Designing an antibody against a histidine kinase/HSP90-like ATPase domain

The target, a histidine kinase/HSP90-like ATPase domain-containing protein from Eubacteriales, possibly one domain of it: MNRMSLTVPASDEWGLVVRTSLGAVGVMANLSLDVIDDLRSAVEEAFDLVTHQERLVEKVTLSCKIEDGLIHIILEAQRAPDAQACDLMDPEVAQLIIGTLVTEVKLEGDQCGIYTVKMSLPTGA

The starting antibody Fv: VH: QVQLQESGPGLVQPSQSLSITCTVSGFSLTDVFIHWVRQSPGKGLEWLGVIYLAGSTDYNAAFISRLSISKDNSKSQVFFKMNSLQTNDTAIYFCVRESDDIDALDYWGQGTLVTVSA VL: DVLMTQTPLSLPVSLGDQASISCRSSQTLQKGSGFNSLEWYLQKPGQSPKLLIYKVSKRASGVPDRFSGSGSGTDFTLKISRVEAADLGVYYCFQEGFDHHTFGGGTKLEIK

Structure prediction before any mutation:
């Protein structure tokens, strides 16, 4: 079973651990160095997106699965209980940036921000 | 074969709590999201909440103060709890799978009727 | 919240007719690719809803090609080119992704 899960505090220091771990997964999935760089950039943008929102984010979980020639990546934000109303943010720019780096991206969010980013790309096998 | 089956109490009195267990087979709860949806004559289909791969949850704002979803991956079970039921919470409650392949609600349980009556 | 309005509420047809069901959202669902997905479900009497269309226009496995979905922005349509008895029931649209998840009120497809 080719699945890995990693949960870290929602801070910039721990974003490095997420990016580094995904770089290692990219090597394991036989991705080229250029694709690994794009993947790490996409994950960096995704991590910033889910952690920089109006609700407090306590933890972020990276989940990776390799299946049928694809690597599937999910970032989930664990948010603290909603304490107040939020203004709508527009995640369109972030989706455009991530979408240039991976084959498919899907964001899920609300008025306070994005709490799930799903990404996929071919493994090269 | 993919299956989801809800097991609930049937009849609940006002102000009591509702607990429903969704038992799944044919897939792993570590690979999918599980949604809860209810259906009532007055409001049709209502989305209630979702539990993600690592156990984080999100809820319909109208229910967030009284709804809790959890799961046990090793038992293939998802747990739904809603407090402070009222008569207008009478509905059929469904657990529903979202696969990461199509990003849609591809398999539904058969539903369990919950009646809230004095 | 994103509100989903379906019209008509009831659609009487003769078998073999073309049917068209509308779903309108209170705000645009076209906020970048994959951000708000629109789906269609059919619920036959006594059954759970079943997925027909996802990502606006993609047919789920086993769904005949007489079903087609289209639309963008705030306006979405499900068309059935030749209605069969097995198509009767209640159709729901559903949006997911942004500003939580919302079903439409349903459209009952029934014999004239």
């Amino acid at each position: 079973m080719n699945r890995m899960s990693l949960t870290v505090p929602a801070s910039d220091e721990w974003g490095l651990v997420v990016r580094t771990s995904l770089g290692a997964v990219g090597v394991m999935a036989n991705l080229s160095l250029d694709v690994i760089d794009d993947l790490r950039s996409a994950v960096e943008e995704a991590f910033d997106l889910v952690t920089h929102q109006e609700r407090l984010v306590e933890k972020v979980t990276l989940s990776c699965k390799i299946e049928d020639g694809l690597i599937h990546i999910i970032l989930e934000a664990q948010r603290a209980p909603d304490a107040q109303a939020c203004d709508l943010m527009d995640p369109e720019v972030a989706q455009l940036i991530i979408g240039t780096l991976v084959t498919e991206v899907k964001l899920e969010g609300d008025q306070c921000g994005i709490y799930t980013v799903k990404m996929s790309l071919p493994t090269g096998a | 074969q993919v299956q989801l089956q809800e097991s609930g109490p049937g009849l609940v009195q006002p102000s009591q709590s509702l607990s429903i267990t969704c038992t799944v087979s044919g897939f792993s709860l570590t690979d999918v999201f599980i949604h809860w949806v209810r259906q009532s004559p007055g409001k049709g289909l209502e989305w209630l909440g979702v539990i993600y791969l690592a156990g984080s949850t999100d809820y319909n704002a109208a229910f967030i103060s009284r709804l809790s979803i959890s799961k046990d991956n090793s038992k293939s079970q998802v747990f739904f709890k809603m407090n402070s039921l009222q008569t207008n919470d009478t509905a059929i409650y469904f657990c529903v799978r979202e696969s990461d392949d199509i990003d849609a609600l591809d398999y539904w349980g058969q539903g369990t009727l919950v009646t809230v009556s004095a | 919240d994103v509100l989903m309005t379906q019209t008509p509420l009831s659609l009487p047809v003769s078998l073999g007719d073309q049917a068209s069901i509308s779903c309108r959202s209170s705000q645009t669902l076209q906020k970048g690719s994959g951000f708000n997905s629109l789906e269609w479900y059919l619920q036959k009497p006594g059954q759970s809803p079943k997925l027909l269309i996802y990502k606006v226009s993609k047919r789920a496995s086993g769904v005949p090609d007489r079903f087609s979905g289209s639309g963008s922005g705030t306006d979405f349509t499900l068309k059935i080119s030749r209605v069969e008895a097995a198509d009767l029931g209640v159709y729901y649209c559903f949006q997911e992704g942004f500003d939580h998840h919302t079903f439409g009120g349903g459209t009952k497809l029934e014999i004239k």

The site lies mainly on the target's strands. VH meets Ile74, Glu76 and Tyr115, while acidic residues from both chains pair with Arg3, Lys65, Lys106 and Lys118. Acidic Glu104, Glu108 and Asp110 lie close by. Numbering is sequential along each chain; antibody residues are marked VH or VL, and unmarked residues belong to the target.

All structures and outcomes here are predictions, and none has been checked by experiment. Each round is compared with the parent, the best design up to that point.

1. We begin with VH D103N, VL F35W and VL D99S, and the modelled interaction stays about the same. VH Asn103 gives up the salt bridge to Lys118 but escapes the like charge of Glu104. The antibody shifts, bringing the previously idle VL position 35 against Asp68 and Leu70, while VL Ser99 makes only glancing contact. New salt bridges elsewhere may offset the loss. The starting design remains the parent.

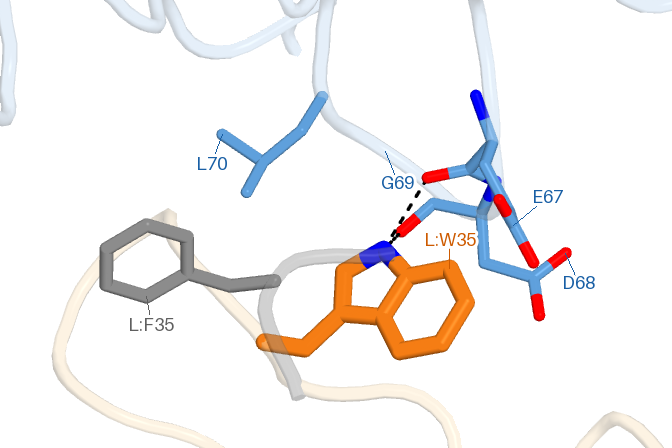
VL F35W near Glu67, Asp68 and Leu70, with the old binder laid onto the new pose; in the close-ups, old side chains are gray, new ones orange and target residues blue. In every panel, a dashed line is a polar contact in that particular model; the discussion ignores those that don't recur across predictions.

2. With VH D58W and VL K31N, the modelled interaction gets stronger. VH Asp58, in CDR-H2, hydrogen-bonds to Tyr115 but sits beside Asp110. Tryptophan loses that bond, keeps the packing and removes the like charge, plausibly a good trade. VL Asn31 settles against Gln95, and the pose shifts so that VL Phe98 gains contact with Leu107 and Glu108. Both changes enter the parent, with the credit undivided.

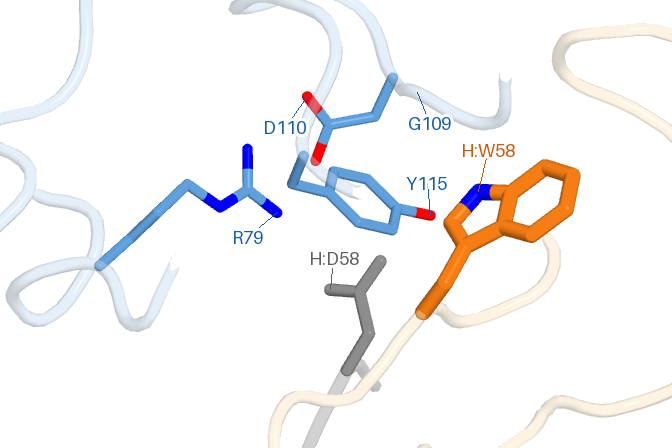
VH D58W with Arg79, Gly109, Asp110 and Tyr115.

3. Next come VH S56E, VL S37P and VL F98Y, which are computed to be strongly unfavorable. VH Glu56 gains a salt bridge to Arg79, but replaces a side-chain hydrogen bond to Glu76 with an acid near an acid. VL Tyr98 reaches the backbone of Met89 while packing less widely than phenylalanine, and VL Pro37 loses a faint contact with Lys106. Any of these could outweigh the new bonds, and none is kept.

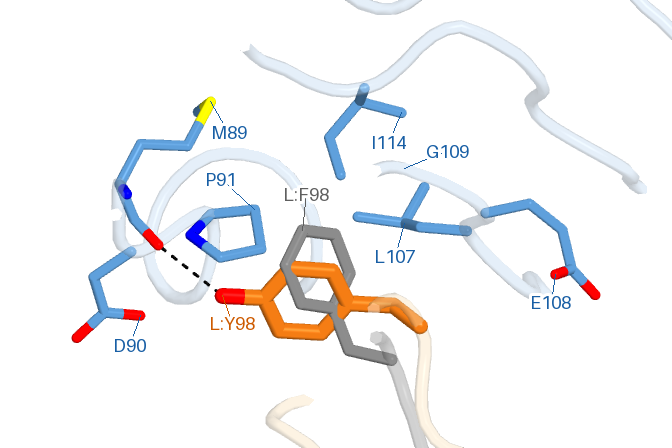
VL F98Y among Met89, Pro91, Leu107, Gly109 and Ile114.

4. VH D31L and VH F33W, both in CDR-H1, make the modelled interaction much weaker. Leucine cannot replace the salt bridge from VH Asp31 to Arg3, and hardly meets that residue. VH Phe33 lies on Ile74 and Lys118, whereas the larger tryptophan retains only Ile74. The antibody adopts a different pose, suggesting that lost charge, added bulk or both disturb its seating. The parent stands.

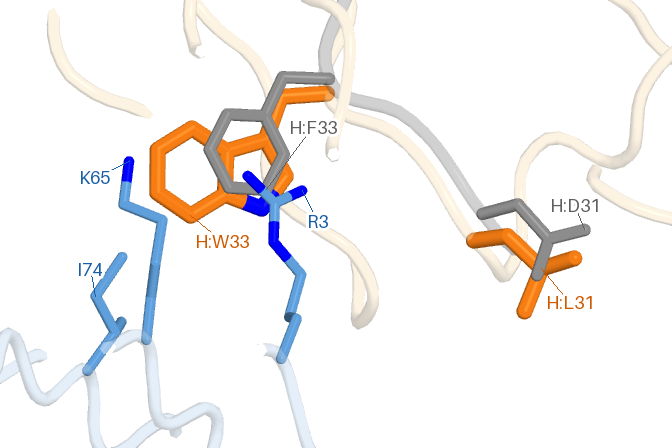
VH F33W and D31L near Arg3, Lys65 and Ile74, with the old binder laid onto the new pose.

5. The combination of VH T30H, VH L53N and VL G32L is computed to be highly unfavorable. No reliable pose emerges, so we can reason only from the parent. There, VH Thr30 and VL Gly32 merely graze the target, while VH Leu53 rests on Ile74. Losing that hydrophobic contact is a plausible cause, though the other changes may contribute. We discard all three.

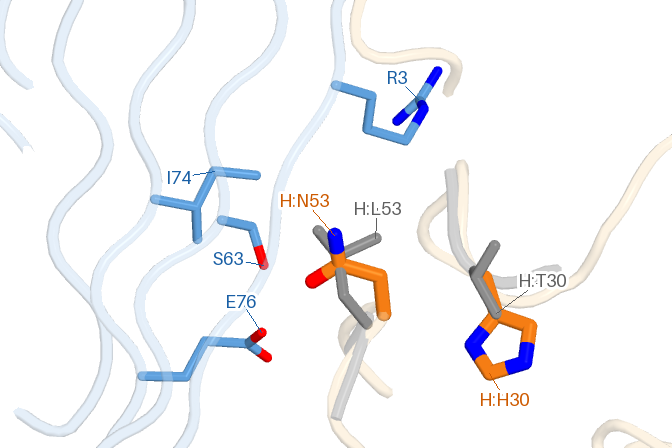
VH L53N and T30H with Arg3, Ser63, Ile74 and Glu76.

6. After VH T30D and VH G55H, the modelled interaction is essentially unchanged. VH Asp30 brushes Arg3 as threonine does, without forming a salt bridge. VH His55 loses the glycine's backbone hydrogen bond to Glu76, so that bond appears dispensable here. The parent stays as it is.

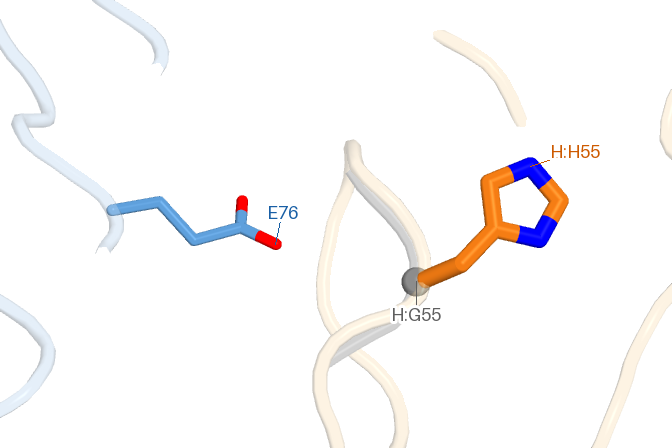
VH G55H beside Glu76.

7. Now we try VH W58A with VL F35W, and the pair is computed to be favorable. VH Ala58 still touches Tyr115, so a large ring seems unnecessary there. VL Trp35, in CDR-L1, lies across Glu104, Val105, Lys106 and Lys118, where phenylalanine has no lasting contact. Its broad ring suits the hydrocarbon stems of lysines, and it also hydrogen-bonds to the Val105 backbone. This may outweigh the backbone bonds that VH Gly55 and VH Ser56 lose to Glu76. The same tryptophan lands elsewhere in round 1, so its value probably depends on pose. Both changes go forward.

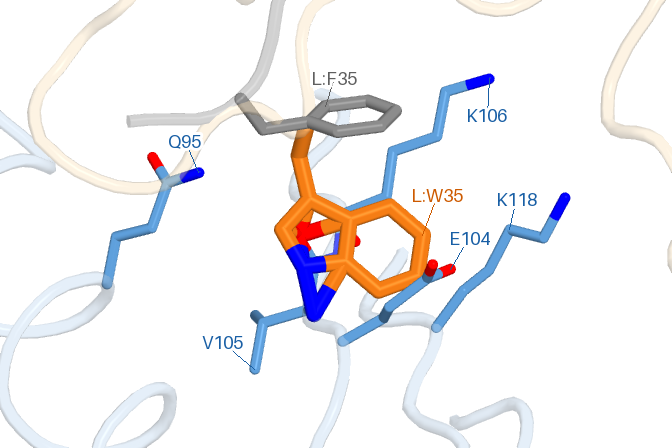
VL F35W with Glu104, Val105, Lys106 and Lys118, the old binder laid onto the new pose.

8. VH D103E together with VL N31T weakens the modelled interaction. The longer acid in CDR-H3 keeps both the salt bridge to Lys118 and the proximity to Glu104. VL Thr31 loses light contacts with Glu92 and Gln95, and VL Trp35 trades Lys106 for Pro91. With other contacts gained as well, there is no clear explanation. We keep the parent.

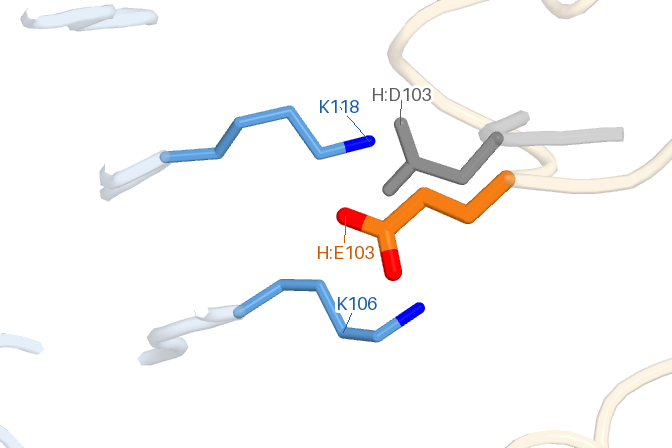
VH D103E with Lys106 and Lys118.

9. Under VH I102T, VL L29V and VL L38F, the modelled interaction grows stronger. None of these positions steadily touches the target, before or after. Elsewhere, VH Asp100 gains packing on His72, and VL Asn31 meets Lys106 and forms a backbone hydrogen bond with Leu107, while VH Tyr52 leaves Glu108. The effect is presumably indirect, perhaps through loop shape. This becomes the parent.

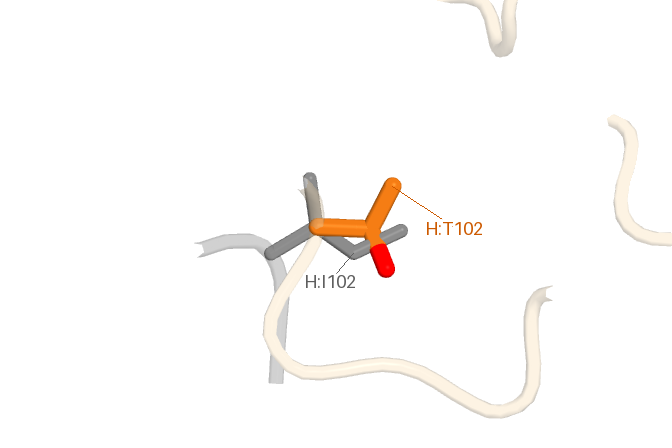
VH I102T, with no target residue near enough to draw.

10. Changing the CDR-L3 neighbors together, VL F98N and VL D99L, is computed to be roughly neutral. VL Asn98 abandons the patch around Pro91, Leu107 and Ile114, along with the backbone bond to Gly109. But VL Leu99 moves onto Leu107, Glu108, Gly109 and Ile114, where the aspartate had only skimmed the edge. The patch seems to accept a hydrophobic side chain from either position. Neither change is retained.

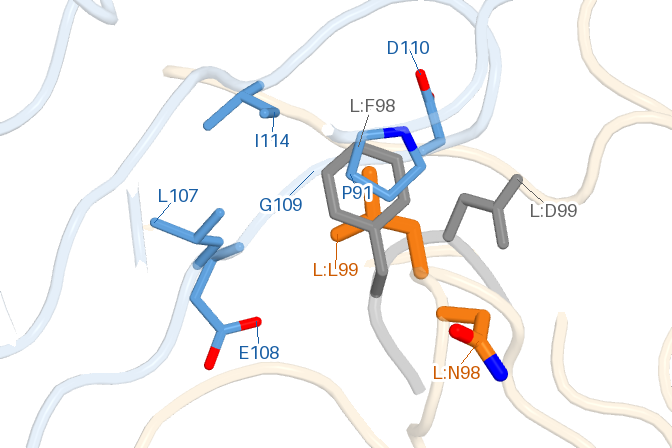
VL F98N and D99L with Pro91, Leu107, Gly109, Asp110 and Ile114.

11. VH D31N and VL E96Q turn acids into amides, and the modelled interaction gets weaker. VH Asn31 keeps a hydrogen bond to Arg3 but no salt bridge. VL Gln96 escapes the like charge of Glu108, yet loses its salt bridge to Lys106, and VL Asn31 lets go of Lys106 and Leu107. Since the shapes hardly change, charge probably matters at one or both positions. The parent is unchanged.

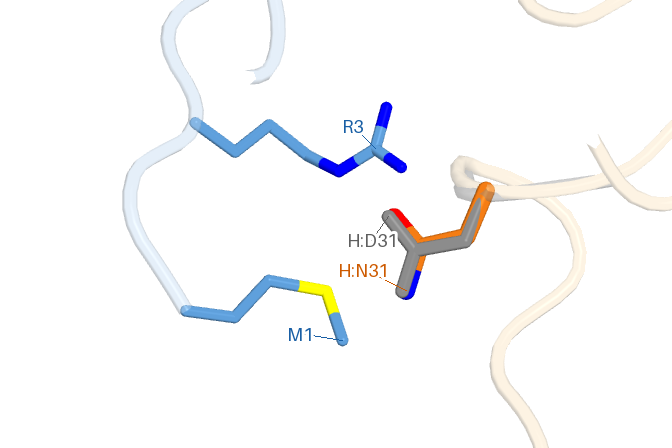
VH D31N beside Met1 and Arg3.

12. The pair VH T57S and VL G97L is computed to be favorable. VH Ser57 only brushes Asp110 and Tyr115, and VL Leu97 loses the glycine's faint contact with Glu108. Around them, VH Tyr52 regains Glu108, VH Ala54 packs against Glu76 and VH Gly55 recovers its backbone bond there, while CDR-L1 loses backbone bonds to Val105 and Leu107. A better-seated CDR-H2 may explain the gain. We carry both changes forward.

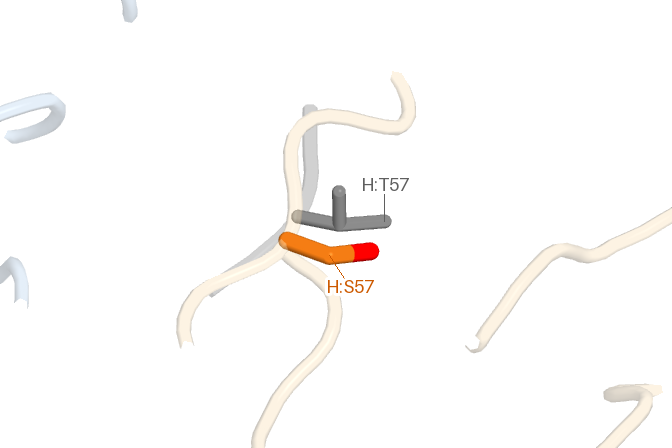
VH T57S, with no target residue within drawing range.

13. With VH F33L, VH L53K and VL E96W, the modelled interaction becomes far weaker. No trustworthy pose is found. In the parent, VH Phe33 and VH Leu53 both cover Ile74, and VL Glu96 pairs with Lys106. The changes shrink one hydrophobic partner, charge the other and remove the acid, so we cannot single out a cause. All are dropped.

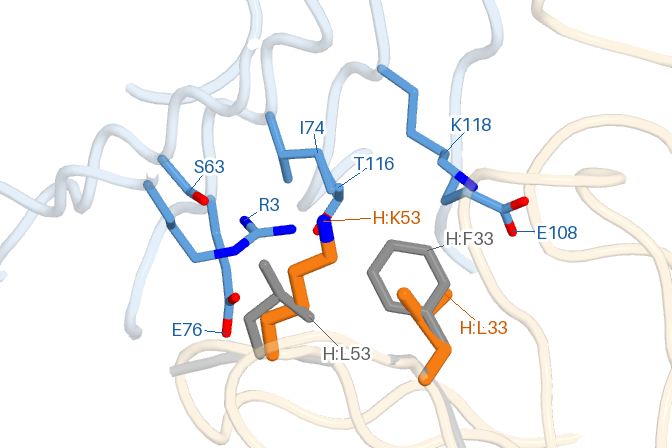
VH L53K and F33L near Ile74, Glu76, Thr116 and Lys118, with the variant laid onto the earlier design's pose.

14. VH A58R plus VL Q30H is computed to be very unfavorable. VH Arg58 forms a salt bridge with Glu108 and a hydrogen bond to the Gly109 backbone. However, it loses the alanine's packing on Gly109 and Asp110, and VH Ser56, VH Tyr59 and VH Ile64 lose their holds on Ala77, Asp110 and Gln111. Tryptophan is tolerated here in an earlier parent, so size alone is an incomplete explanation; reaching for Glu108 may displace the loop. VL position 30 makes no steady contact either way. The parent stands.

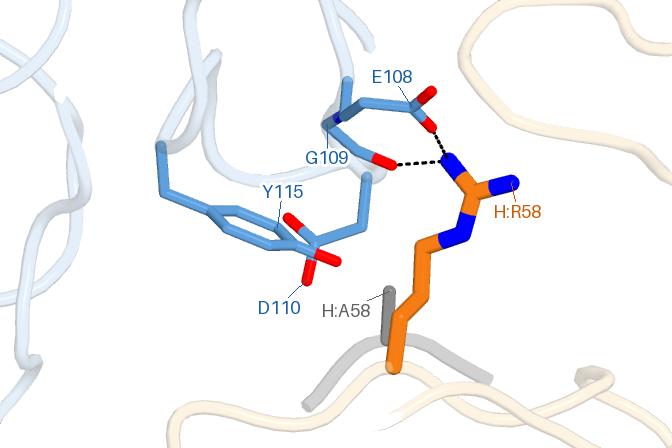
VH A58R with Glu108, Gly109, Asp110 and Tyr115.

15. VH D103V and VL F98H leave the modelled interaction much weaker. VH Val103 packs on Lys106 but gives up the Lys118 salt bridge. The smaller, more polar VL His98 keeps Pro91 and Leu107 but loses Leu88 and Ile114, with no neighboring leucine to compensate as in round 10. CDR-H2 contacts also thin out. Either change could be responsible, and neither is kept.

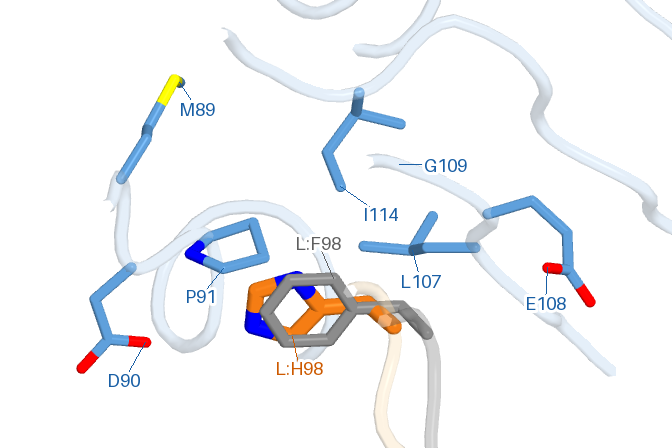
VL F98H among Met89, Pro91, Leu107, Gly109 and Ile114.

The best design is the one from round 12, with a confidently predicted interface and a modelled interaction much stronger than at the start. It carries VH T57S, D58A and I102T, and VL L29V, K31N, F35W, L38F and G97L.

Its sequences are: VH: QVQLQESGPGLVQPSQSLSITCTVSGFSLTDVFIHWVRQSPGKGLEWLGVIYLAGSSAYNAAFISRLSISKDNSKSQVFFKMNSLQTNDTAIYFCVRESDDTDALDYWGQGTLVTVSA VL: DVLMTQTPLSLPVSLGDQASISCRSSQTVQNGSGWNSFEWYLQKPGQSPKLLIYKVSKRASGVPDRFSGSGSGTDFTLKISRVEAADLGVYYCFQELFDHHTFGGGTKLEIK

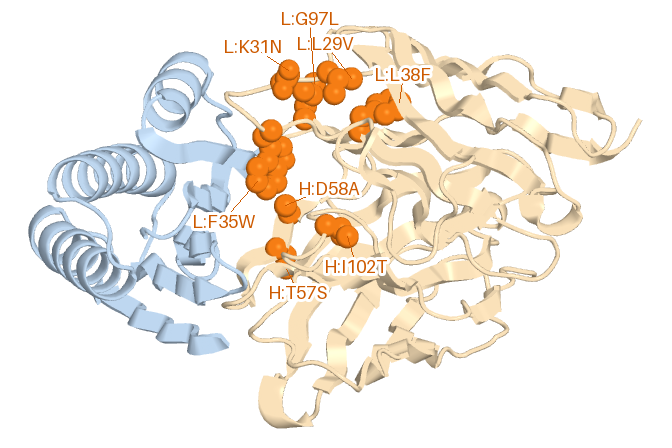
The whole final complex, with the target pale blue, the binder pale orange and side chains that differ from the start as orange spheres.

So what does this target want? Changes always come in groups, so advice on single positions is inference. The predictions favor hydrophobic cover in several places: VH Phe33 and VH Leu53 on Ile74, VL Trp35 across Glu104 to Lys106 and Lys118, and VL Phe98 on Leu107 and Ile114, where a leucine at VL position 99 can stand in. They favor acids facing the basic residues: VH Asp31 at Arg3, VL Glu96 at Lys106, and VH Glu98, Asp100 and Asp103 toward Lys106, Lys65 and Lys118. Along Glu76 and Tyr115, they favor VH Tyr52, hydrogen bonds from VH Ser56 and the CDR-H2 backbone, and an uncharged residue at VH position 58, where alanine suffices.

The predictions argue against neutralizing the acids at VH position 31 and VL position 96, disturbing the cover on Ile74, or leaving the Leu107 patch without a hydrophobic partner. They also argue against long charged side chains at VH positions 56 and 58, even when these form a new salt bridge.